# Designing a helical minibinder against a phosphoesterase

The starting design was a 74-residue minibinder that laid three helices against a phosphoesterase. All structures and outcomes here were computed rather than measured, so each verdict on binding reflects the assessment of a predicted interface.

Target sequence: MLTVVSDTHGTTDHRLRGRTLEAVREADRVVHAGDFYREAVLDDFLDVNDSLYGVTGNNDDDAVRARLPAERVVSYAGVALAVRHRSRSGATGLAMFGRERDADAVVFGHSHAPGFDDTGPLPLLNPGSHAQPRGNRPAHAELEPLEGRTGLSGRLVTPDGETFERFEIPARDG

Starting binder: SLEDLIAAHGRGSRAERRAYRRRVRRYRRSLLDVAAELQQKAAQPELLTPEQQRLIAQHQREVEQELAAVARLL

The predicted pose of the binder on its target:
């Protein structure tokens, strides 16, 4: 399982609870789409699962920026996920970023609004914020390999364990 | 990114400006490919919900705005 989180906005700890904590602990890989805020929060995530693939967000301090890249590509089960916190060019900018890296989808954050959009030129996933939902659902994403073909089955999940959206990320060429 | 292309516009040595223009043309080509893909999706409305049609139209408008902005860099 690949677990996707973002926008923790912490001070001292990871702020994970319930199903979100278990999904991070159990994951083969954890993707964090930015805005830990503080290095202590980053370290607290690493204490739960050291297979952490994080990027910086616009509110991360200098210590976090010294340890994490602004963007990266994470492969899981033959699917390439391009990760960055935001784009000033919105959905088009995110899609162009992903296509330049031959990605199958883009993972981003910033808005704290969980959602999956596959109608554009490249699928876009925002896991929301598990800790700072800002009027949205508190959320994370869980991605699993598809059976019998390359691709990922995905869901958006609350810390209480409720699935409220399901999606698929197909791999290009199959 | 488009923002990086805008920030770099008109800067550098003669060789750097040539490399810049090649980068802008590649970005524009990729946007044109994206526009064509969106047009193909929009041309099959029987496969789309009203919400999907609305989202595709919004993506098409964003891409056209980006194409216009990129054209000013050439």
């Amino acid at each position: 399982m690949l677990t996707v989180v973002s926008d923790t906005h912490g001070t001292t700890d990871h702020r994970l609870r319930g199903r979100t904590l278990e999904a991070v602990r159990e994951a083969d890989r954890v993707v964090h789409a930015g805005d830990f805020y503080r290095e202590a929060v980053l370290d607290d995530f690493l204490d739960v699962n050291d297979s952490l693939y994080g990027v910086t967000g616009n509110n991360d301090d200098d210590a976090v920026r010294a340890r994490l890249p602004a963007e990266r590509v994470v492969s899981y089960a033959g699917v390439a996920l391009a990760v960055r916190h935001r784009s000033r060019s919105g959905a088009t900018g995110l899609a162009m970023f992903g296509r330049e890296r031959d990605a199958d989808a883009v993972v981003f954050g910033h808005s704290h609004a969980p959602g999956f959009d596959d109608t554009g030129p490249l699928p876009l996933l925002n896991p929301g914020s598990h800790a700072q939902p800002r009027g949205n659902r508190p959320a994370h994403a869980e991605l699993e390999p598809l059976e019998g073909r390359t691709g990922l089955s995905g869901r958006l999940v609350t810390p209480d364990g409720e699935t409220f959206e399901r999606f698929e990320i197909p791999a290009r060429d199959g | 990114s488009l923002e990086d292309l805008i920030a770099a516009h008109g800067r550098g040595s003669r060789a750097e400006r040539r490399a810049y223009r090649r980068r802008v043309r590649r970005y524009r080509r990729s946007l044109l490919d994206v526009a064509a893909e969106l047009q193909q999706k929009a041309a099959q409305p029987e496969l789309l919900t009203p919400e999907q049609q609305r989202l595709i139209a919004q993506h098409q408008r964003e891409v056209e705005q980006e194409l216009a902005a990129v054209a000013r860099l050439l």

The binder's second helix ran past target M96 and R99 to the target's D118–P121 loop. Its third helix met that loop and target D117, S89 and T92, while its first reached target R88. Every residue numbered above 74 belongs to the target. Each round changed the incumbent, the best design up to that point, and was judged against it.

## Round 1: H59R + E62I

Binder H59 hydrogen-bonded to target D117 and T119 and lay against G120, while E62 hydrogen-bonded to T92. The variant underperformed severely in silico. No reliable pose emerged, perhaps because two polar attachments were disturbed at once.

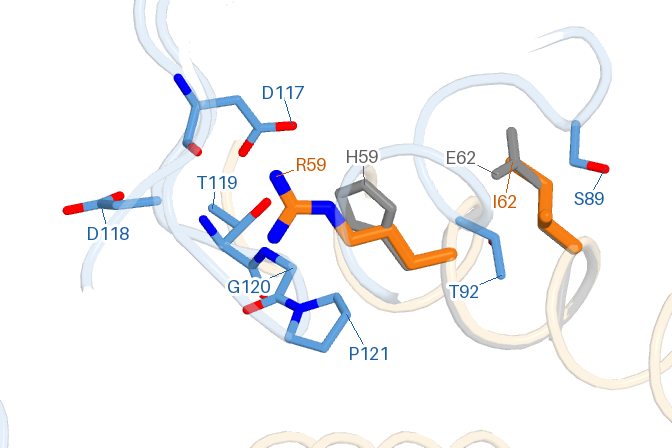
H59R + E62I overlaid on the incumbent's pose near target T92, D117 and T119, with old side chains gray, new ones orange and target residues blue. Each close-up shows one of several predicted models, with close polar atoms joined by dashes; the text follows the consensus of the predictions, so the two can differ.

## Round 2: S30E + D33Q

Binder S30 rested on target M96, and D33 grazed R99. This pair outperformed the incumbent in silico and was carried forward. E30 kept the M96 contact and added a salt bridge to R99, whereas Q33 remained peripheral. The new charge pair is the likelier explanation, though neither change was tested alone.

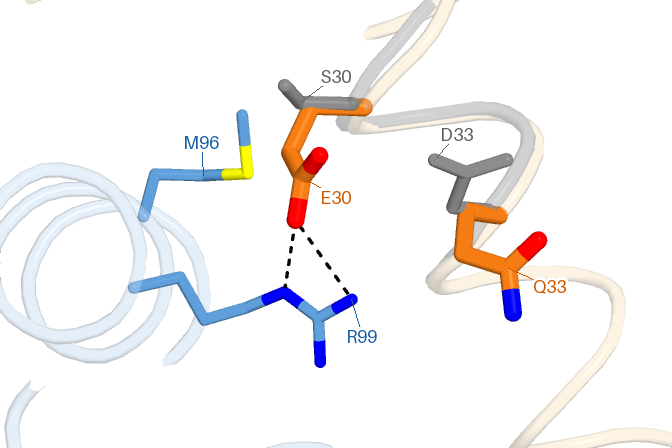
S30E + D33Q beside target M96 and R99.

## Round 3: L38F + K41N + Q52S

Binder L38 lay against target G120, K41 hydrogen-bonded to the D118–G120 backbone, and Q52 touched T119. In silico, the variant fell far below the incumbent. It could not be placed confidently; asparagine may have been too short to replace lysine, and phenylalanine too bulky beside the loop.

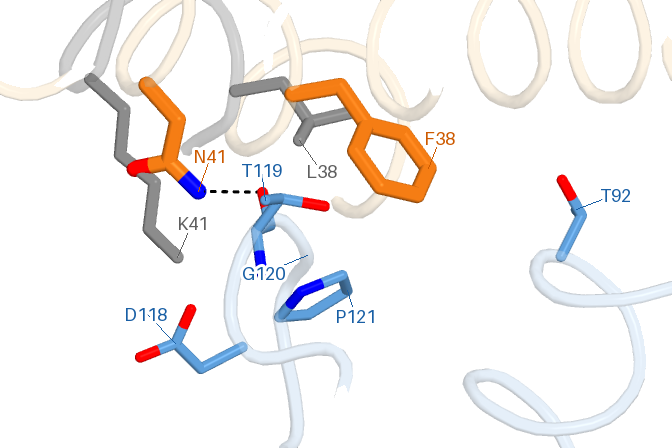
L38F + K41N near the target's D118–P121 loop.

## Round 4: K41H + E62H

Binder K41 held the target loop's backbone, and E62 hydrogen-bonded to target A91 and T92. The histidines underperformed heavily in silico, leaving the pose uncertain. Histidine lacks lysine's reach and dependable positive charge, which plausibly mattered at position 41.

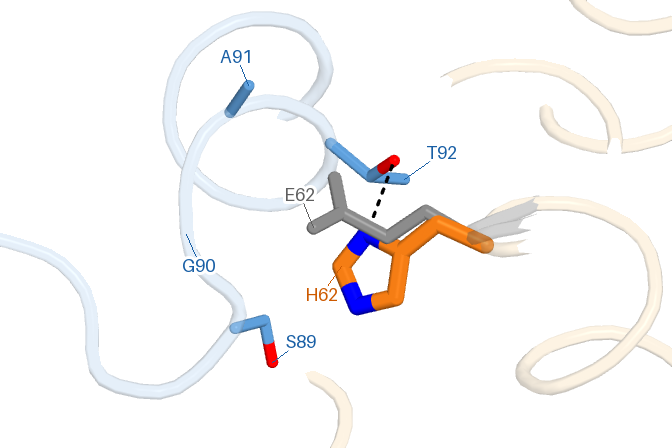
E62H near target A91 and T92.

## Round 5: I56S + H59M

Binder I56 sat against target T119, and H59 hydrogen-bonded to D117 and T119. The result underperformed by a wide margin in silico. S56 hardly reached T119, M59 moved onto A91 and P121, and K41 lost its bond to T119. New contacts elsewhere apparently could not replace these hydrogen bonds.

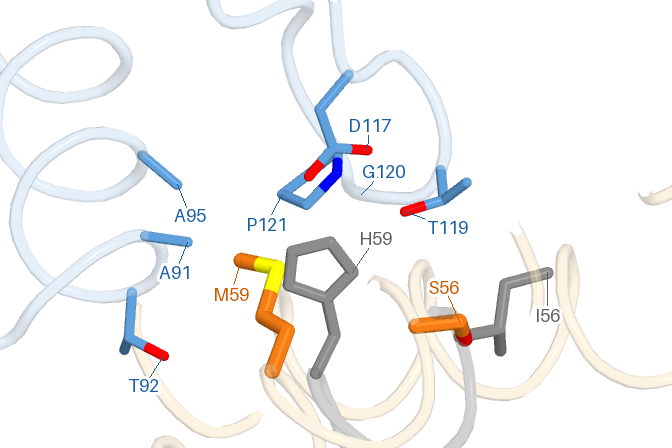
I56S + H59M near target A91, D117, T119 and P121.

## Round 6: E30D + V34Y

Binder E30 touched target M96 and paired with R99, while V34 nestled against R99 and P121. This variant underperformed badly in silico. The shorter D30 lost the salt bridge, and Y34 lay against T92, A95 and P121. Both L38 and H59 left G120, suggesting that the large ring displaced the loop contacts.

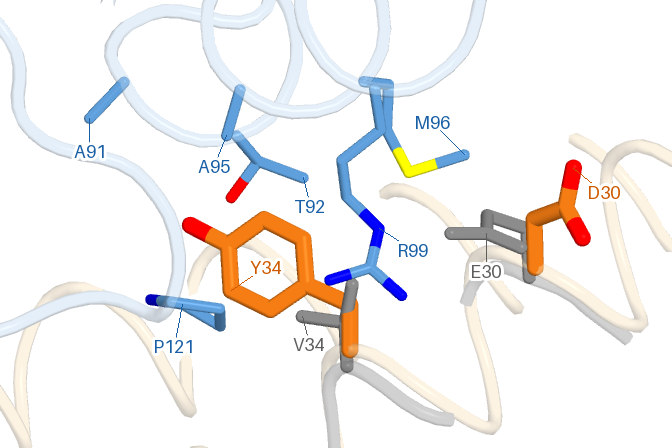
E30D + V34Y among target T92, A95, M96, R99 and P121.

## Round 7: Y27E + I56A + H59N

Binder Y27 covered target M96, I56 met T119, and H59 bonded to D117 and T119. Together the changes caused a steep drop in silico. No trustworthy pose remained, possibly because nonpolar packing was stripped from two helices while the histidine was replaced.

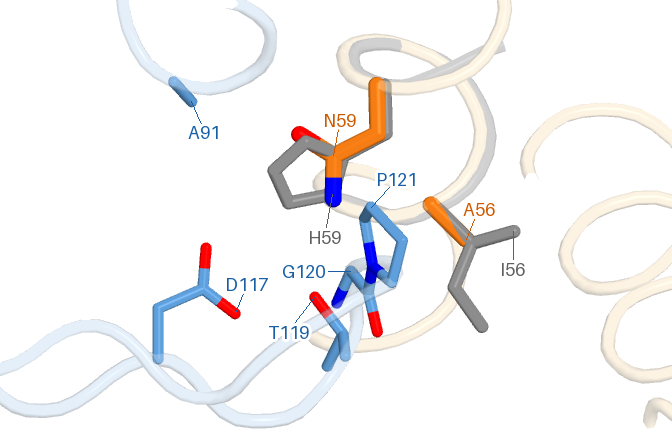
I56A + H59N overlaid on the incumbent's pose near target D117, T119 and G120.

## Round 8: E3Y + L55K

Binder E3 formed a salt bridge with target R88, and L55 leaned on T119. The variant outperformed in silico and became the incumbent. Y3 lay against R88 without the salt bridge, and K55 still touched T119. An aromatic ring can pack well on arginine, but the contacts did not show which change helped.

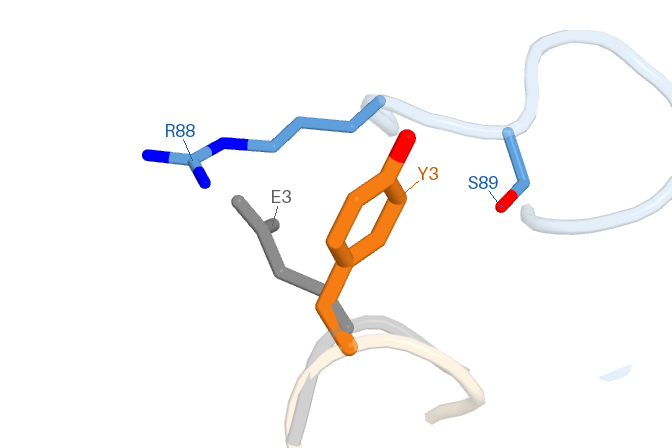
E3Y beside target R88 and S89.

## Round 9: L2F + Y3F

Binder L2 only brushed target S89, and Y3 rested on R88. The variant roughly matched the incumbent in silico and was not adopted. Both phenylalanines kept those contacts, although E66 stopped packing against T92. The tyrosine hydroxyl therefore seemed dispensable.

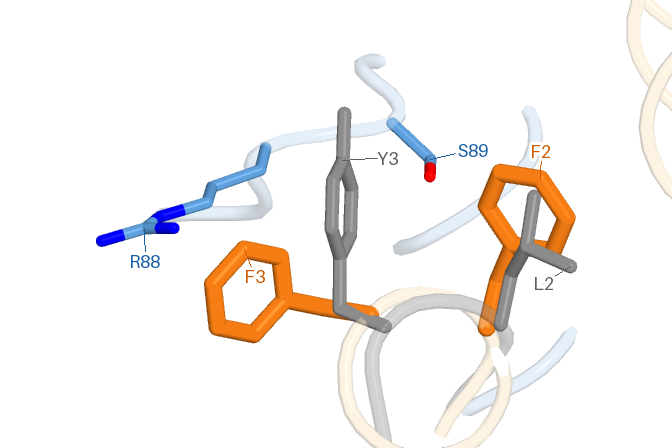
L2F + Y3F beside target R88 and S89.

## Round 10: L38V + E66K

Binder L38 contacted target G120, while E66 hydrogen-bonded to S89 and touched T92. In silico, the pair underperformed sharply. V38 no longer reached G120, K66 touched S89 and T92 without a hydrogen bond, and K41 lost its bond to T119. Losses at both target loops probably contributed.

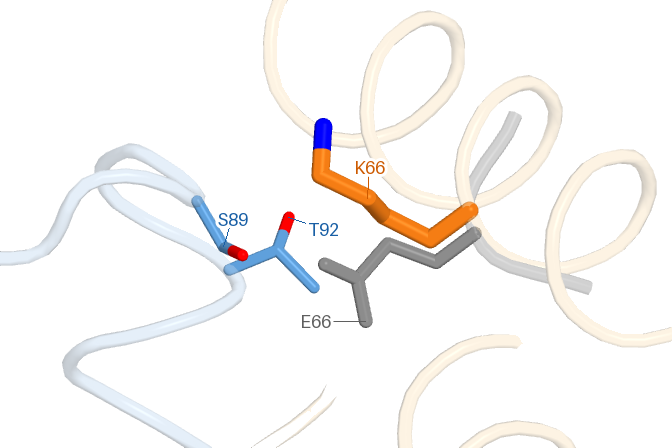
E66K beside target S89 and T92.

## Round 11: K41Y + V63Q

Binder K41 bonded to the target's D118–G120 backbone, whereas V63 scarcely met T92. These changes underperformed greatly in silico and gave no dependable pose. Suspicion again fell on the loss of lysine, whose amino group can donate hydrogen bonds to several backbone carbonyls.

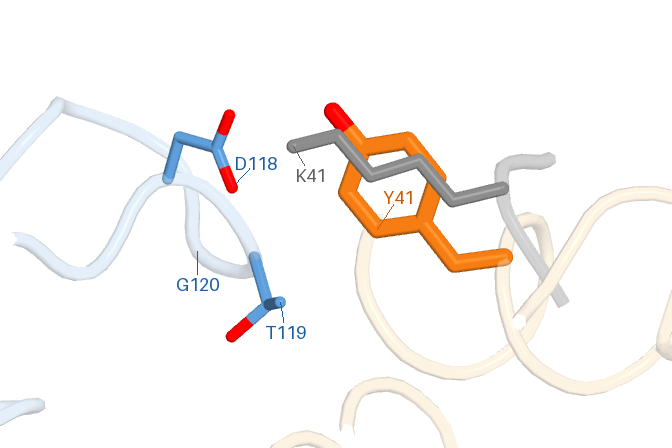
K41Y beside target D118, T119 and G120.

## Round 12: E37Q + K55W

Binder E37 made a salt bridge with target R99, and K55 lay against T119. The incumbent far outperformed this variant in silico. With the pose unresolved, either the lost charge or tryptophan's bulk could have been responsible.

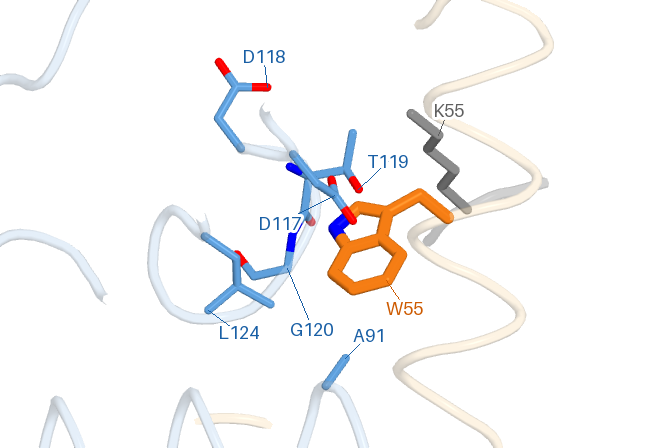
K55W overlaid on the incumbent's pose near target D117–G120.

## Round 13: Y27H + E30T + V34I

Binder Y27 and E30 touched target M96, E30 also paired with R99, and V34 met R99 and P121. The variant underperformed in silico. All the new side chains contacted M96 and I34 kept P121, but positions 30 and 34 both let go of R99, a likely cost.

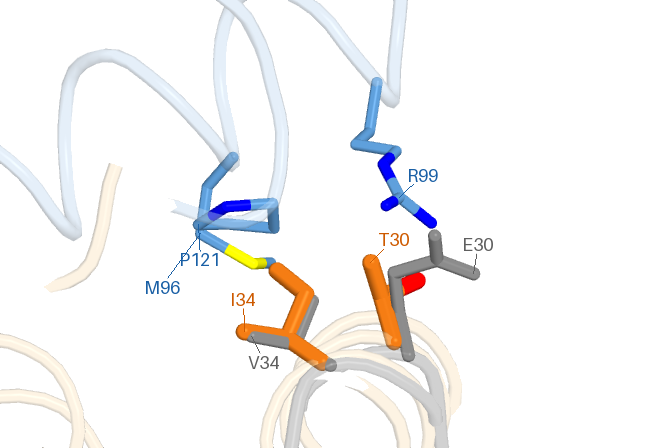
E30T + V34I near target M96, R99 and P121.

## Round 14: V34I + L38P

Binder V34 sat against target R99 and P121, and L38 against G120. This combination underperformed drastically in silico, with no credible pose. Because I34 had still docked in the previous round, helix disruption by proline was the likelier cause.

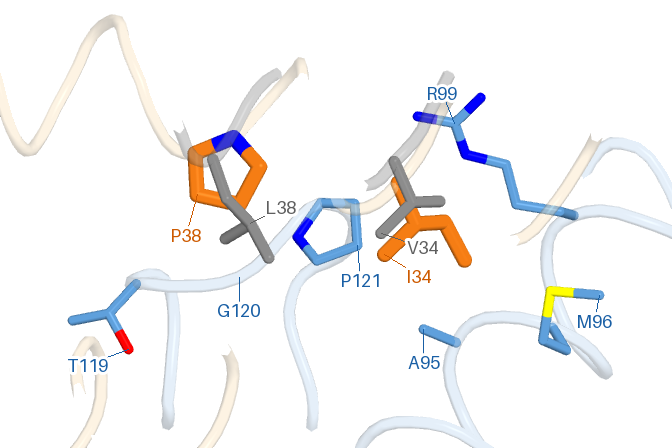
V34I + L38P near target R99, G120 and P121.

## Round 15: Y3F + E30V + Q52L

Binder Y3 touched target R88, E30 engaged M96 and R99, and Q52 met T119. A large in silico decline followed. F3 kept its contact, but V30 lacked the salt bridge, L52 only skimmed T119, and K41 lost its bond to T119. Round 9 had tolerated F3, pointing to the other changes.

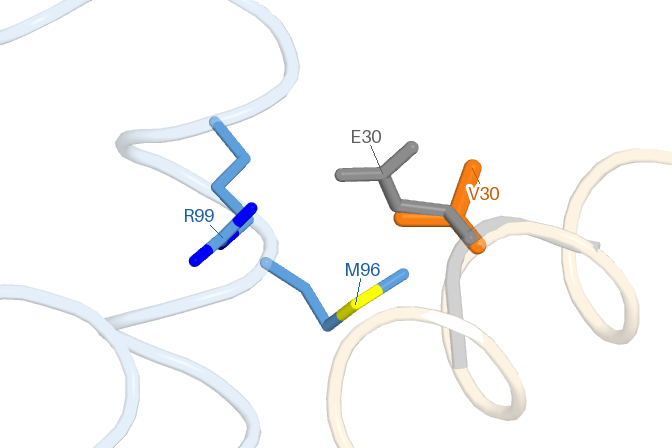
E30V beside target M96 and R99.

## Round 16: L2T + L38Q + E62A

Binder L2 grazed target S89, L38 lay against G120, and E62 hydrogen-bonded to T92. The trio outperformed the incumbent in silico and replaced it. T2 stayed peripheral, while Q38 kept G120 and gained a hydrogen bond to the T119 backbone. Binder D4 also paired with target R84, and H59 packed against T119. These gains seemingly outweighed the loss of the bonds from E62 to T92 and from K41 to D118.

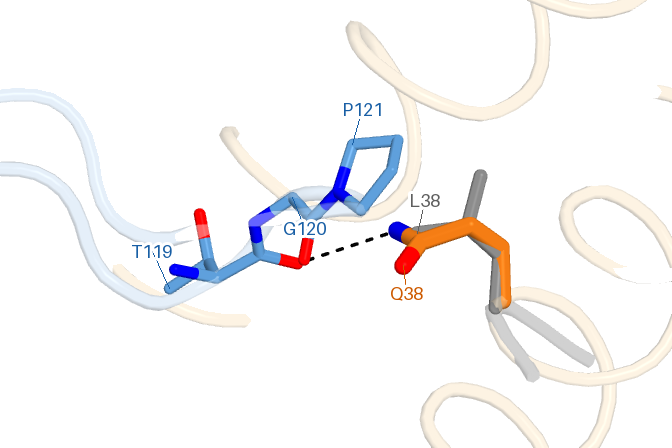
L38Q beside target T119, G120 and P121.

## Round 17: E37R + E66D

Binder E37 paired with target R99, and E66 bonded to S89 and touched T92. The variant strongly underperformed in silico. R37 lay against P121, D66 kept only T92, and the D4–R84 salt bridge disappeared. Fresh hydrogen bonds from Y3 and Q33 did not compensate, perhaps because a positive charge now sat near R99.

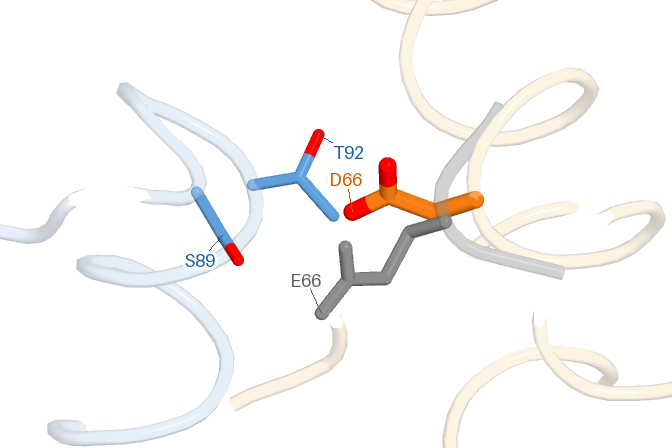
E66D beside target S89 and T92.

## The final design

The best design came from round 16 and carried L2T + E3Y + S30E + D33Q + L38Q + L55K + E62A. It far outperformed the starting design in silico, with a confidently predicted interface.

Final binder: STYDLIAAHGRGSRAERRAYRRRVRRYRRELLQVAAEQQQKAAQPELLTPEQQRKIAQHQRAVEQELAAVARLL

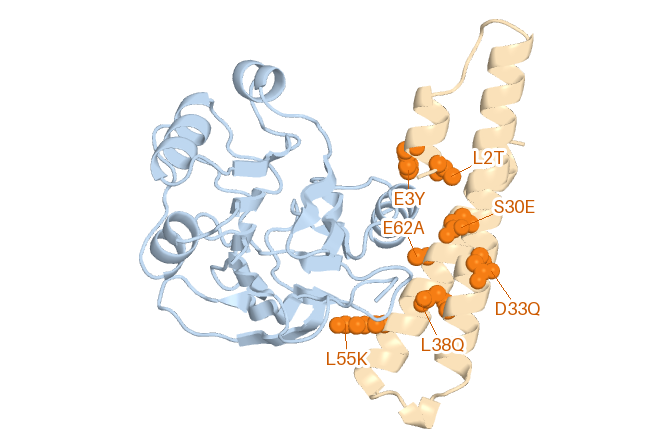
The final complex, with the target pale blue, the binder pale orange and side chains that differ from the start as orange spheres.

## What the target wants from a binder

Because changes always came in groups, preferences at single positions remain inferences. At the target's D117–P121 stretch, the predictions favored hydrogen-bonding side chains with enough reach: binder K41 and Q38 for the backbone and H59 for D117, with Q52, K55 and I56 packed around T119. Every variant that replaced K41 or H59 fared much worse.

On the target helix, the predictions favored glutamates at binder positions 30 and 37 for R99, a compact V34 against R99 and P121, and Y27 and L31 over M96. They also favored E66 for target S89 and accepted either tyrosine or phenylalanine at position 3 against R88, with D4 pairing with R84. Binder position 62 could do without its hydrogen bonds.

The predictions argued against removing or reversing the charges facing R99, shortening the glutamates at 30 or 66, placing large rings at 34, 38 or 55, and putting proline within the second helix.